A lysine on the target's N-terminal strand stands out at this site, a flexible positive charge beside a largely hydrophobic patch of helices. The target is a PadR family transcriptional regulator from Comamonadaceae, and the binder is a nanobody. All structures and effects here come from comparing computed models, not from measurements.

Target sequence: MNAHQKLSPRHARVIQALLPGNWVIREALDRVAGSSNGPDVIYQLRGKFGYDAIESERIEAVDRDGKACQVGRYRLTQQGRERLAQISANANTHGEAAA

Starting nanobody: QVQLQESGGGLVQAGGSLRLSCAASGTIESFNFVGWYRQAPGKERELVAGISRGGSTGYADSVKSRFTISRDNAKNTVYLQMNSLKPEDTAVYYCAAFLVTDSLGVYWGQGTQVTVSS

Predicted structure:
């Protein structure tokens, strides 16, 4: 019972980073995505898996100049993990299982 | 071709324990995530516990502290130790593995029945 959803390389890298369920800060997300706009990748992934699939929040941090700031961070939610698994179940319903 | 096989289910009295096994035909540590899901009759399949490639674990609130997920890379097996079982844990338990390459691959086992009698 196997299913696949095609991903761009950028989407694949971001999903890999989020799958552990740990928080990923914006700077790390941008590095993983390979662009200066990792949040756009998050927006696109939410479109694929639902808004509740990825949690985001802002946290207190210190910028490179030593000043207080807030940075974004992201993680895959339990809903997101369930939705990723449901892609396989839905694919099996609509297609033939590989043998 | 990735294949997963669950085992270790059965009938157990409330308060008892079971250990489920998910054996993989490939290298289990190459998966980005392996999870145990369960589905009771008439209910949606839910994630119970998961383990990432790096070893991070997570649990549903309903099983936290009672269930423990672990991985033995030498045996290509992920385990779910289920303690203090309750009738509400009765379900078919499925192992799922996620592999992310240029696509998201999700691989399921066939399921193993767990029945907890009161």
């Amino acid at each position: 019972m196997n299913a696949h959803q095609k991903l761009s390389p950028r989407h694949a890298r971001v999903i890999q980073a989020l799958l552990p369920g740990n928080w990923v800060i914006r700077e790390a997300l941008d590095r993983v995505a390979g662009s200066s706009n990792g949040p756009d990748v998050i927006y696109q992934l939410r479109g694929k898996f639902g808004y509740d699939a990825i949690e985001s929040e802002r946290i207190e941090a210190v910028d490179r100049d030593g000043k207080a700031c807030q940075v974004g961070r992201y993680r895959l939610t339990q809903q997101g993990r369930e939705r990723l698994a449901q892609i396989s179940a839905n694919a099996n319903t609509h297609g033939e299982a590989a043998a | 071709q990735v294949q997963l096989q669950e085992s270790g289910g059965g009938l157990v009295q409330a308060g008892g324990s079971l250990r489920l096994s998910c054996a993989a035909s490939g290298t289990i540590e190459s998966f980005n995530f392996v999870g145990w899901y369960r589905q009771a009759p008439g209910k949606e399949r839910e994630l119970v516990a998961g383990i990432s490639r790096g070893g991070s674990t997570g649990y549903a609130d309903s099983v936290k502290s009672r269930f423990t997920i672990s991985r033995d890379n030498a045996k290509n097996t992920v385990y779910l130790q289920m303690n203090s079982l309750k009738p509400e844990d009765t379900a078919v338990y499925y192992c799922a593995a996620f592999l992310v390459t240029d696509s998201l691959g999700v691989y399921w086992g066939q399921g193993t029945q767990v029945t907890v009698s009161s």

Numbering runs sequentially along each chain, not by an antibody scheme. That lysine, target K6, forms a salt bridge with binder D102. The binder's CDR3 pairs with the backbone of target A3, Q5 and L7, while CDR1, CDR2 and the framework meet target L19, P20 and the helix around R81. Each mutant is built on the best design so far, the incumbent.

## Mutant 1: V106→H

With V106→H in CDR3, predicted association is disfavored relative to the incumbent. The valine packs against target A85 and S88 while its backbone hydrogen-bonds to A3. The histidine mutant yields no reliable pose, so a larger, polar ring may fit poorly between strand and helix.

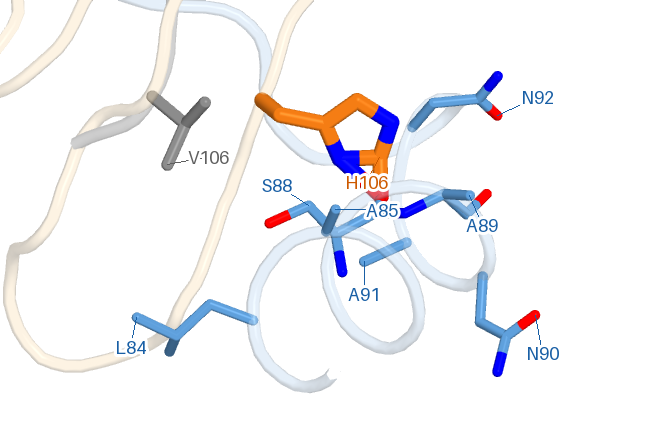
V106→H near target A85 and S88, with the old side chain gray, the new one orange and target residues blue. Here and below, any dashes link polar atoms that lie close in one sampled model; the description keeps to bonds found in a majority of the models.

## Mutant 2: L104→M and V106→R

Introducing L104→M and V106→R decreases predicted affinity. Binder L104, also in CDR3, normally rests on target L7 and L84 and pairs with the Q5 backbone. The model cannot settle on a placement, and the effects of the flexible methionine and charged arginine cannot be separated.

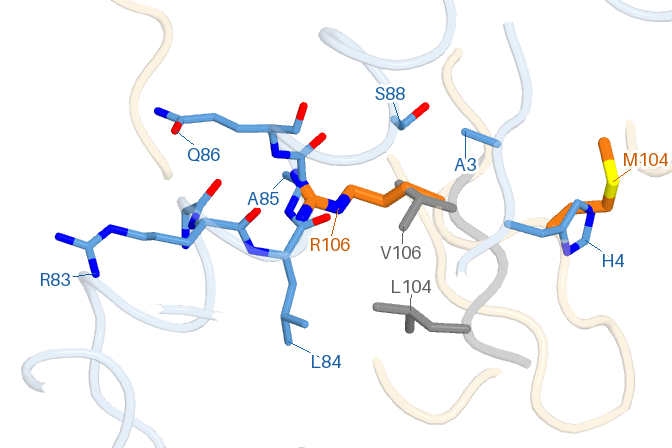
L104→M and V106→R laid onto the earlier pose, near target A3, L84, A85 and S88.

## Mutant 3: V106→Y

What V106→Y does to modelled binding is reduce it. The valine's fit against target A85 and S88 gives way to an uncertain pose, plausibly because tyrosine needs much more room.

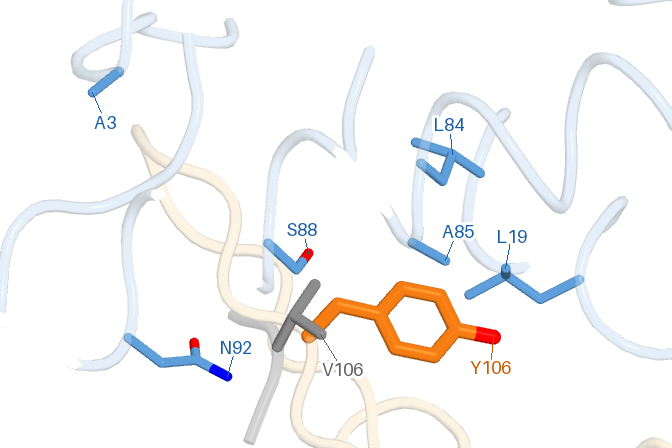
V106→Y near target A3, A85 and S88.

## Mutant 4: S56→H

The binder with S56→H is probably a weaker predicted hit than the incumbent. This CDR2 serine only grazes target P20 and N22, and the mutant has no dependable pose, so the contacts offer little explanation.

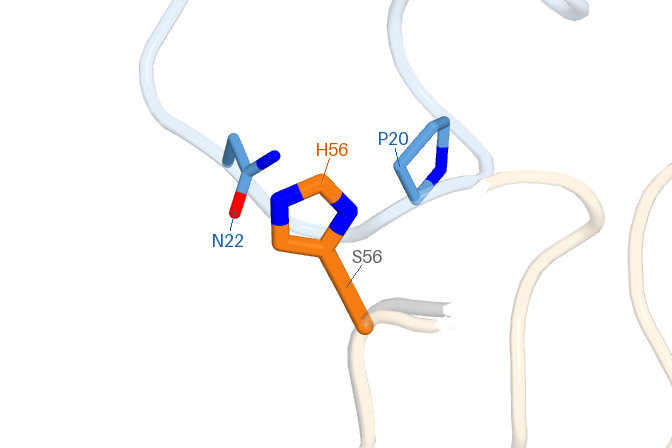
S56→H laid onto the earlier pose, beside target P20 and N22.

## Mutant 5: S103→G and L104→I

The S103→G, L104→I mutant is expected to bind worse. Binder S103 skims target H4 through L7, beside the packed L104, and the mutant cannot be placed with confidence. Glycine could loosen the loop, or isoleucine's branching could disturb the packing.

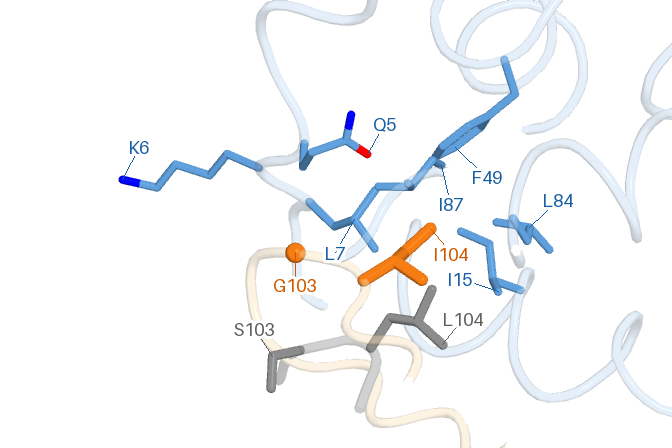
S103→G and L104→I near target Q5, K6, L7 and L84.

## Mutant 6: V106→I

The V106→I complex is predicted to hold less tightly than the incumbent's. Isoleucine keeps valine's branching and adds just one carbon, yet the pose becomes unreliable. Together with the larger replacements, this suggests little spare room beside target A85 and S88.

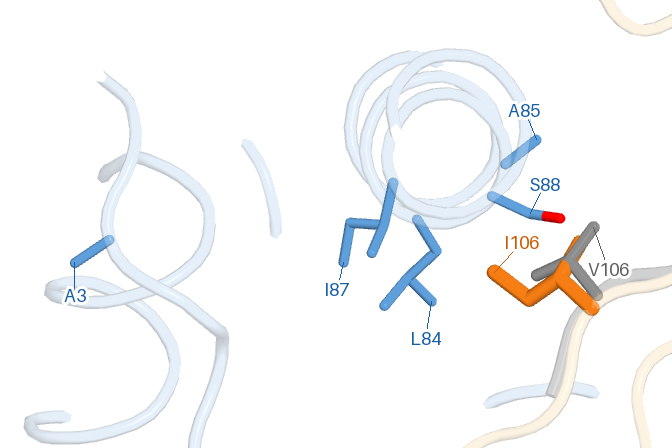
V106→I near target A3, A85 and S88.

## Mutant 7: D102→N

With D102→N in CDR3, computed association is on par with the incumbent, which stays. Asparagine gives up the salt bridge to target K6 but keeps the backbone hydrogen bond to L7. The charge pair apparently contributes little, provided a similarly shaped residue takes its place.

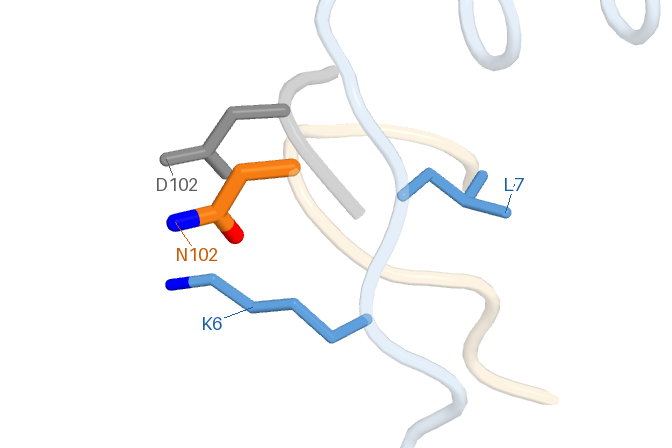
D102→N beside target K6 and L7.

## Mutant 8: D102→Q

Introducing D102→Q lowers predicted affinity. With no trustworthy pose, neither the target K6 nor the L7 contact can be confirmed. Since neutral asparagine is tolerated, glutamine's extra length is a likelier cause than the missing charge.

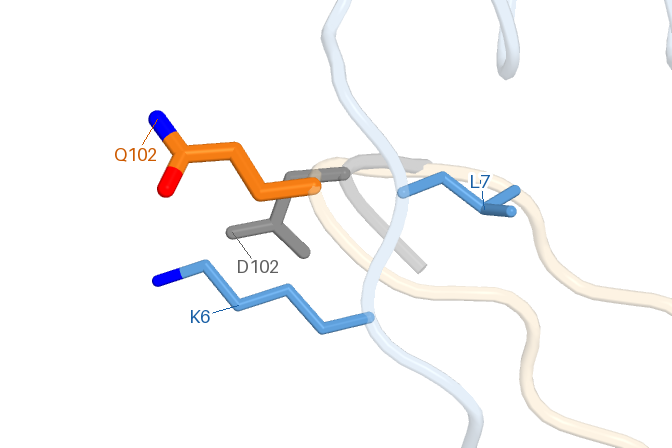
D102→Q beside target K6 and L7.

## Mutant 9: F98→L

The effect of F98→L on modelled binding is to improve it, and this mutant becomes the incumbent. The CDR3 phenylalanine packs on target L19, L84 and A85. Leucine gives up L19 but keeps the others, and binder V106 now reaches target I87. A smaller hydrophobic side chain may let the loop settle better against the helix.

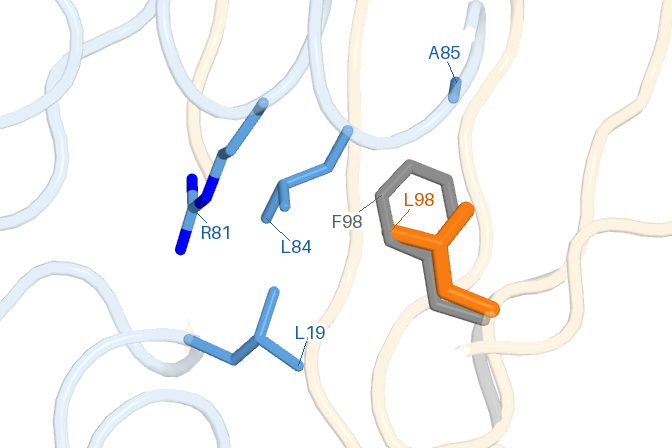
F98→L among target L19, R81, L84 and A85.

## Mutant 10: L104→I

Carrying L104→I, the binder is a weaker predicted hit. In the incumbent, the leucine sits among target L7, F49, L84 and I87. Isoleucine keeps L7 and F49 and picks up S88, but loses L84, I87 and the Q5 backbone pairing. The pose shifts, and binder V106 loses target A3, A85 and I87. Branching next to the backbone seems to upset the strand pairing.

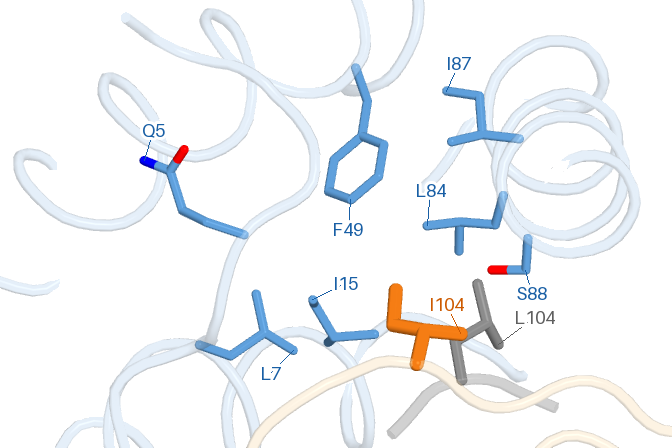
L104→I among target Q5, L7, F49, L84, I87 and S88.

## Mutant 11: L104→M

The L104→M mutant is expected to bind far worse. Leucine's fit among target L7, F49, L84 and I87 is replaced by no clear binding mode. Methionine is hydrophobic and similar in volume, so this pocket appears to select for shape.

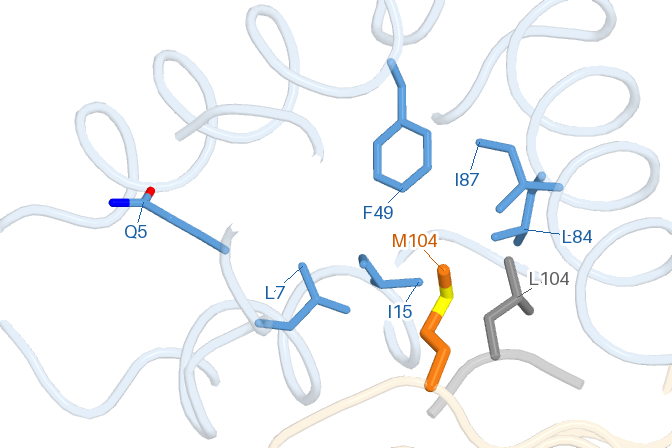
L104→M among target L7, F49, L84 and I87.

## Mutant 12: Y107→L

The Y107→L complex is modelled as less tight than the incumbent's. This CDR3 tyrosine packs against target N2, which leucine hardly reaches, and binder V106 loses target I87. The broad ring may help steady this end of the loop.

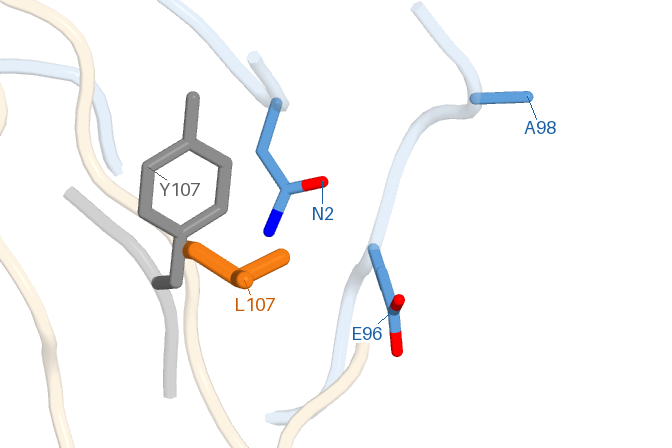
Y107→L beside target N2.

## Mutant 13: G58→Q and S103→T

With G58→Q and S103→T, predicted association is favored over the incumbent, and both substitutions carry forward. In CDR2, a glycine with no steady contact becomes a glutamine that hydrogen-bonds to the target P20 backbone and packs on R81. Threonine's added methyl turns a glancing contact into packing on target Q5 and K6. Either or both could account for the gain.

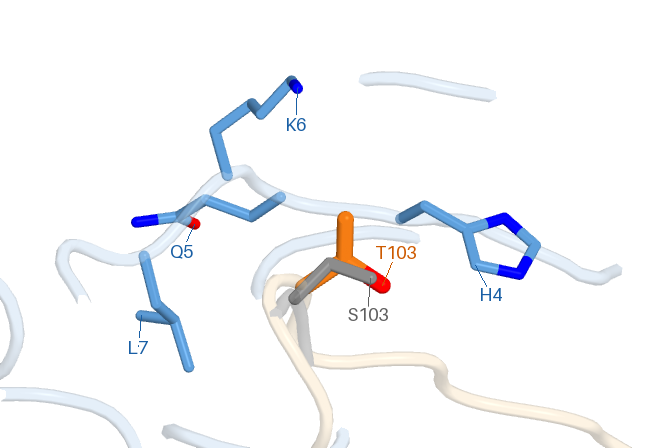
S103→T along target H4, Q5, K6 and L7.

## Mutant 14: G105→Y

Introducing G105→Y raises predicted affinity, giving a new incumbent. The CDR3 glycine only brushes target A3 and H4, whereas tyrosine packs on H4, as binder T103 now does too. Binder Y107 loses its hydrogen bond and packing with H4, but covering the histidine from position 105 appears to be worth the trade.

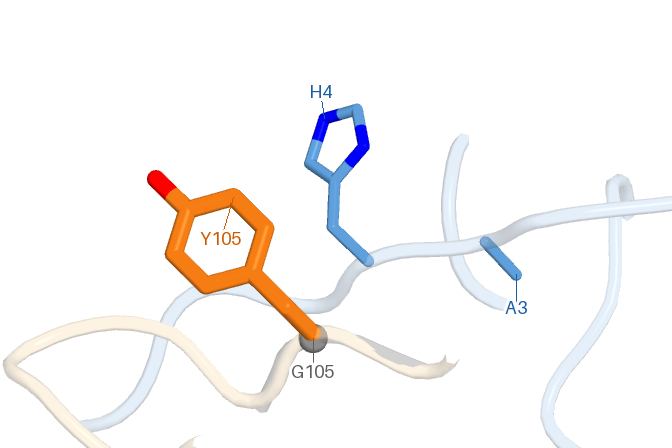
G105→Y beside target A3 and H4.

## Mutant 15: Q58→L

What Q58→L does to computed binding is weaken it. Leucine still packs on target R81, but its side chain cannot hydrogen-bond to the P20 backbone. Hydrogen bonds from binder R45 to target Q86 and from binder S52 to the target L19 backbone also disappear. The glutamine's polar tip therefore seems to matter beyond its bulk.

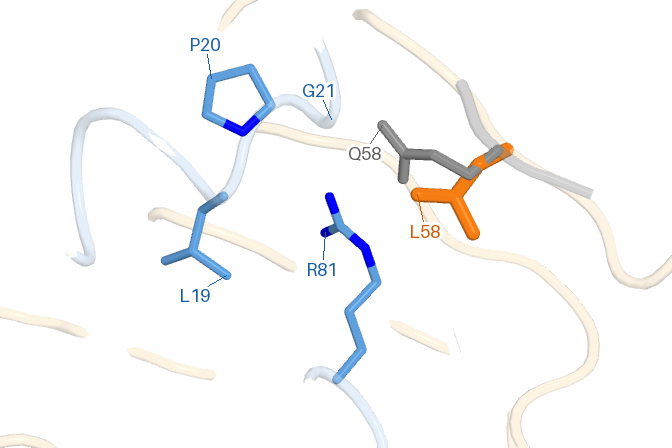
Q58→L near target L19, P20 and R81.

## Mutant 16: S52→T and L104→F

The binder with S52→T and L104→F is a far weaker predicted hit. In the incumbent, S52 in CDR2 hydrogen-bonds to the target L19 backbone and packs on P20, while L104 fills its pocket. No credible pose emerges for the mutant. Given the other results at 104, phenylalanine is suspect, but threonine may contribute.

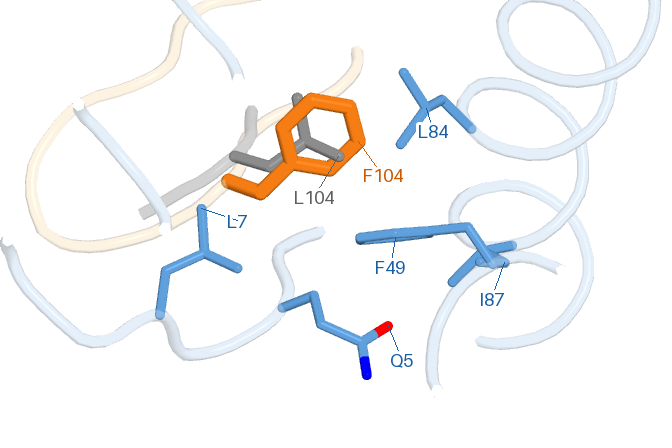
L104→F among target L7, F49, L84 and I87.

## Mutant 17: L104→W

The L104→W mutant is expected to bind far worse. Tryptophan keeps the target Q5 pairing and the L7, F49 and L84 packing, and hydrogen-bonds to S88, but loses I87. Binder Q58 and V106 gain contacts, while binder R45, S52 and L98 lose their links to target Q86, L19 and A85, respectively. The large ring may be accommodated only by disturbing the wider interface.

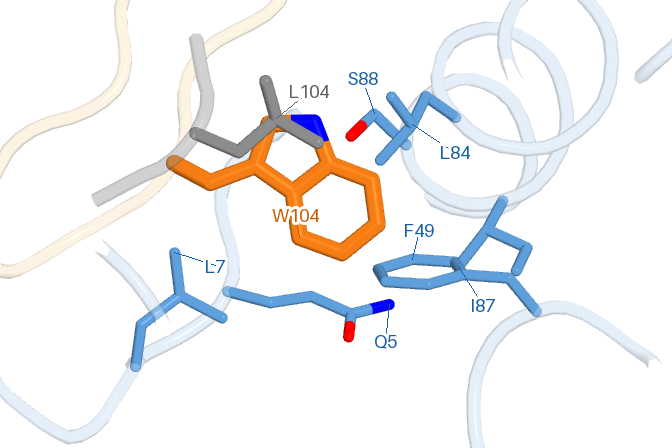
L104→W among target Q5, L7, F49, L84, I87 and S88.

## Mutant 18: V34→M

The V34→M complex is predicted to hold less tightly than the incumbent's. Neither side chain at this CDR1 position steadily touches the target, so the contacts do not explain the result. An effect on the nanobody's own packing is possible.

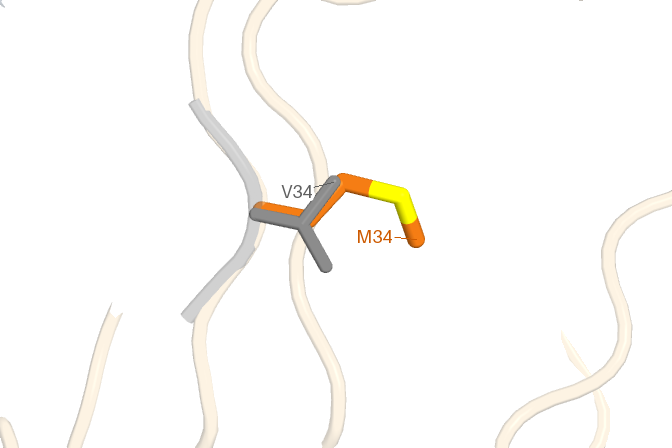
V34→M, with no target residue close enough to be drawn.

## What this target wants

The best design overall is mutant 14, carrying G58→Q, F98→L, S103→T and G105→Y. It has a confidently modelled interface and is predicted to bind far better than the start.

Final nanobody: QVQLQESGGGLVQAGGSLRLSCAASGTIESFNFVGWYRQAPGKERELVAGISRGGSTQYADSVKSRFTISRDNAKNTVYLQMNSLKPEDTAVYYCAALLVTDTLYVYWGQGTQVTVSS

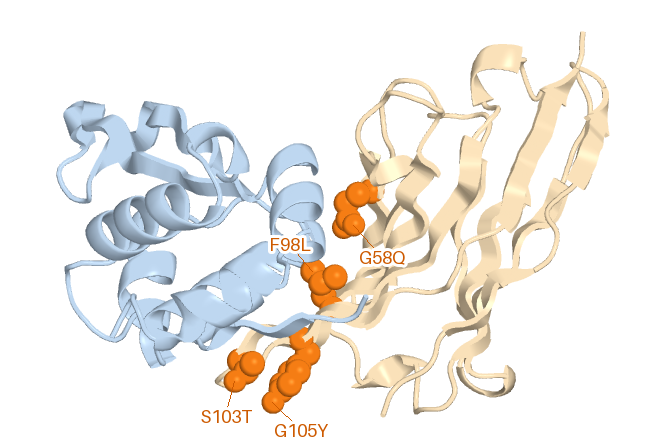
The final complex, target pale blue and binder pale orange, with side chains that differ from the start as orange spheres.

The predictions favor a CDR3 that pairs with the target's N-terminal strand and fits compact hydrophobic side chains against the neighboring helix. That means leucine at binder position 104 for the target's L7, F49, L84 and I87 pocket, valine at 106, and leucine over phenylalanine at 98. Along the strand, they favor tyrosines at 105 and 107 for target H4 and N2, and a short aspartate or asparagine at 102, where charge appears optional. Glutamine at 58 suits the exposed backbone of target P20, with threonine at 103 favored alongside it but never tested alone.

Binder F33, Y37, L47, V100 and W108 also carry the modelled interface, though none is varied here. The predictions argue against reshaping 104, enlarging 106, lengthening 102, or putting leucine at 58 or 107, and they caution that even a position away from the target, such as 34, may not be free to change.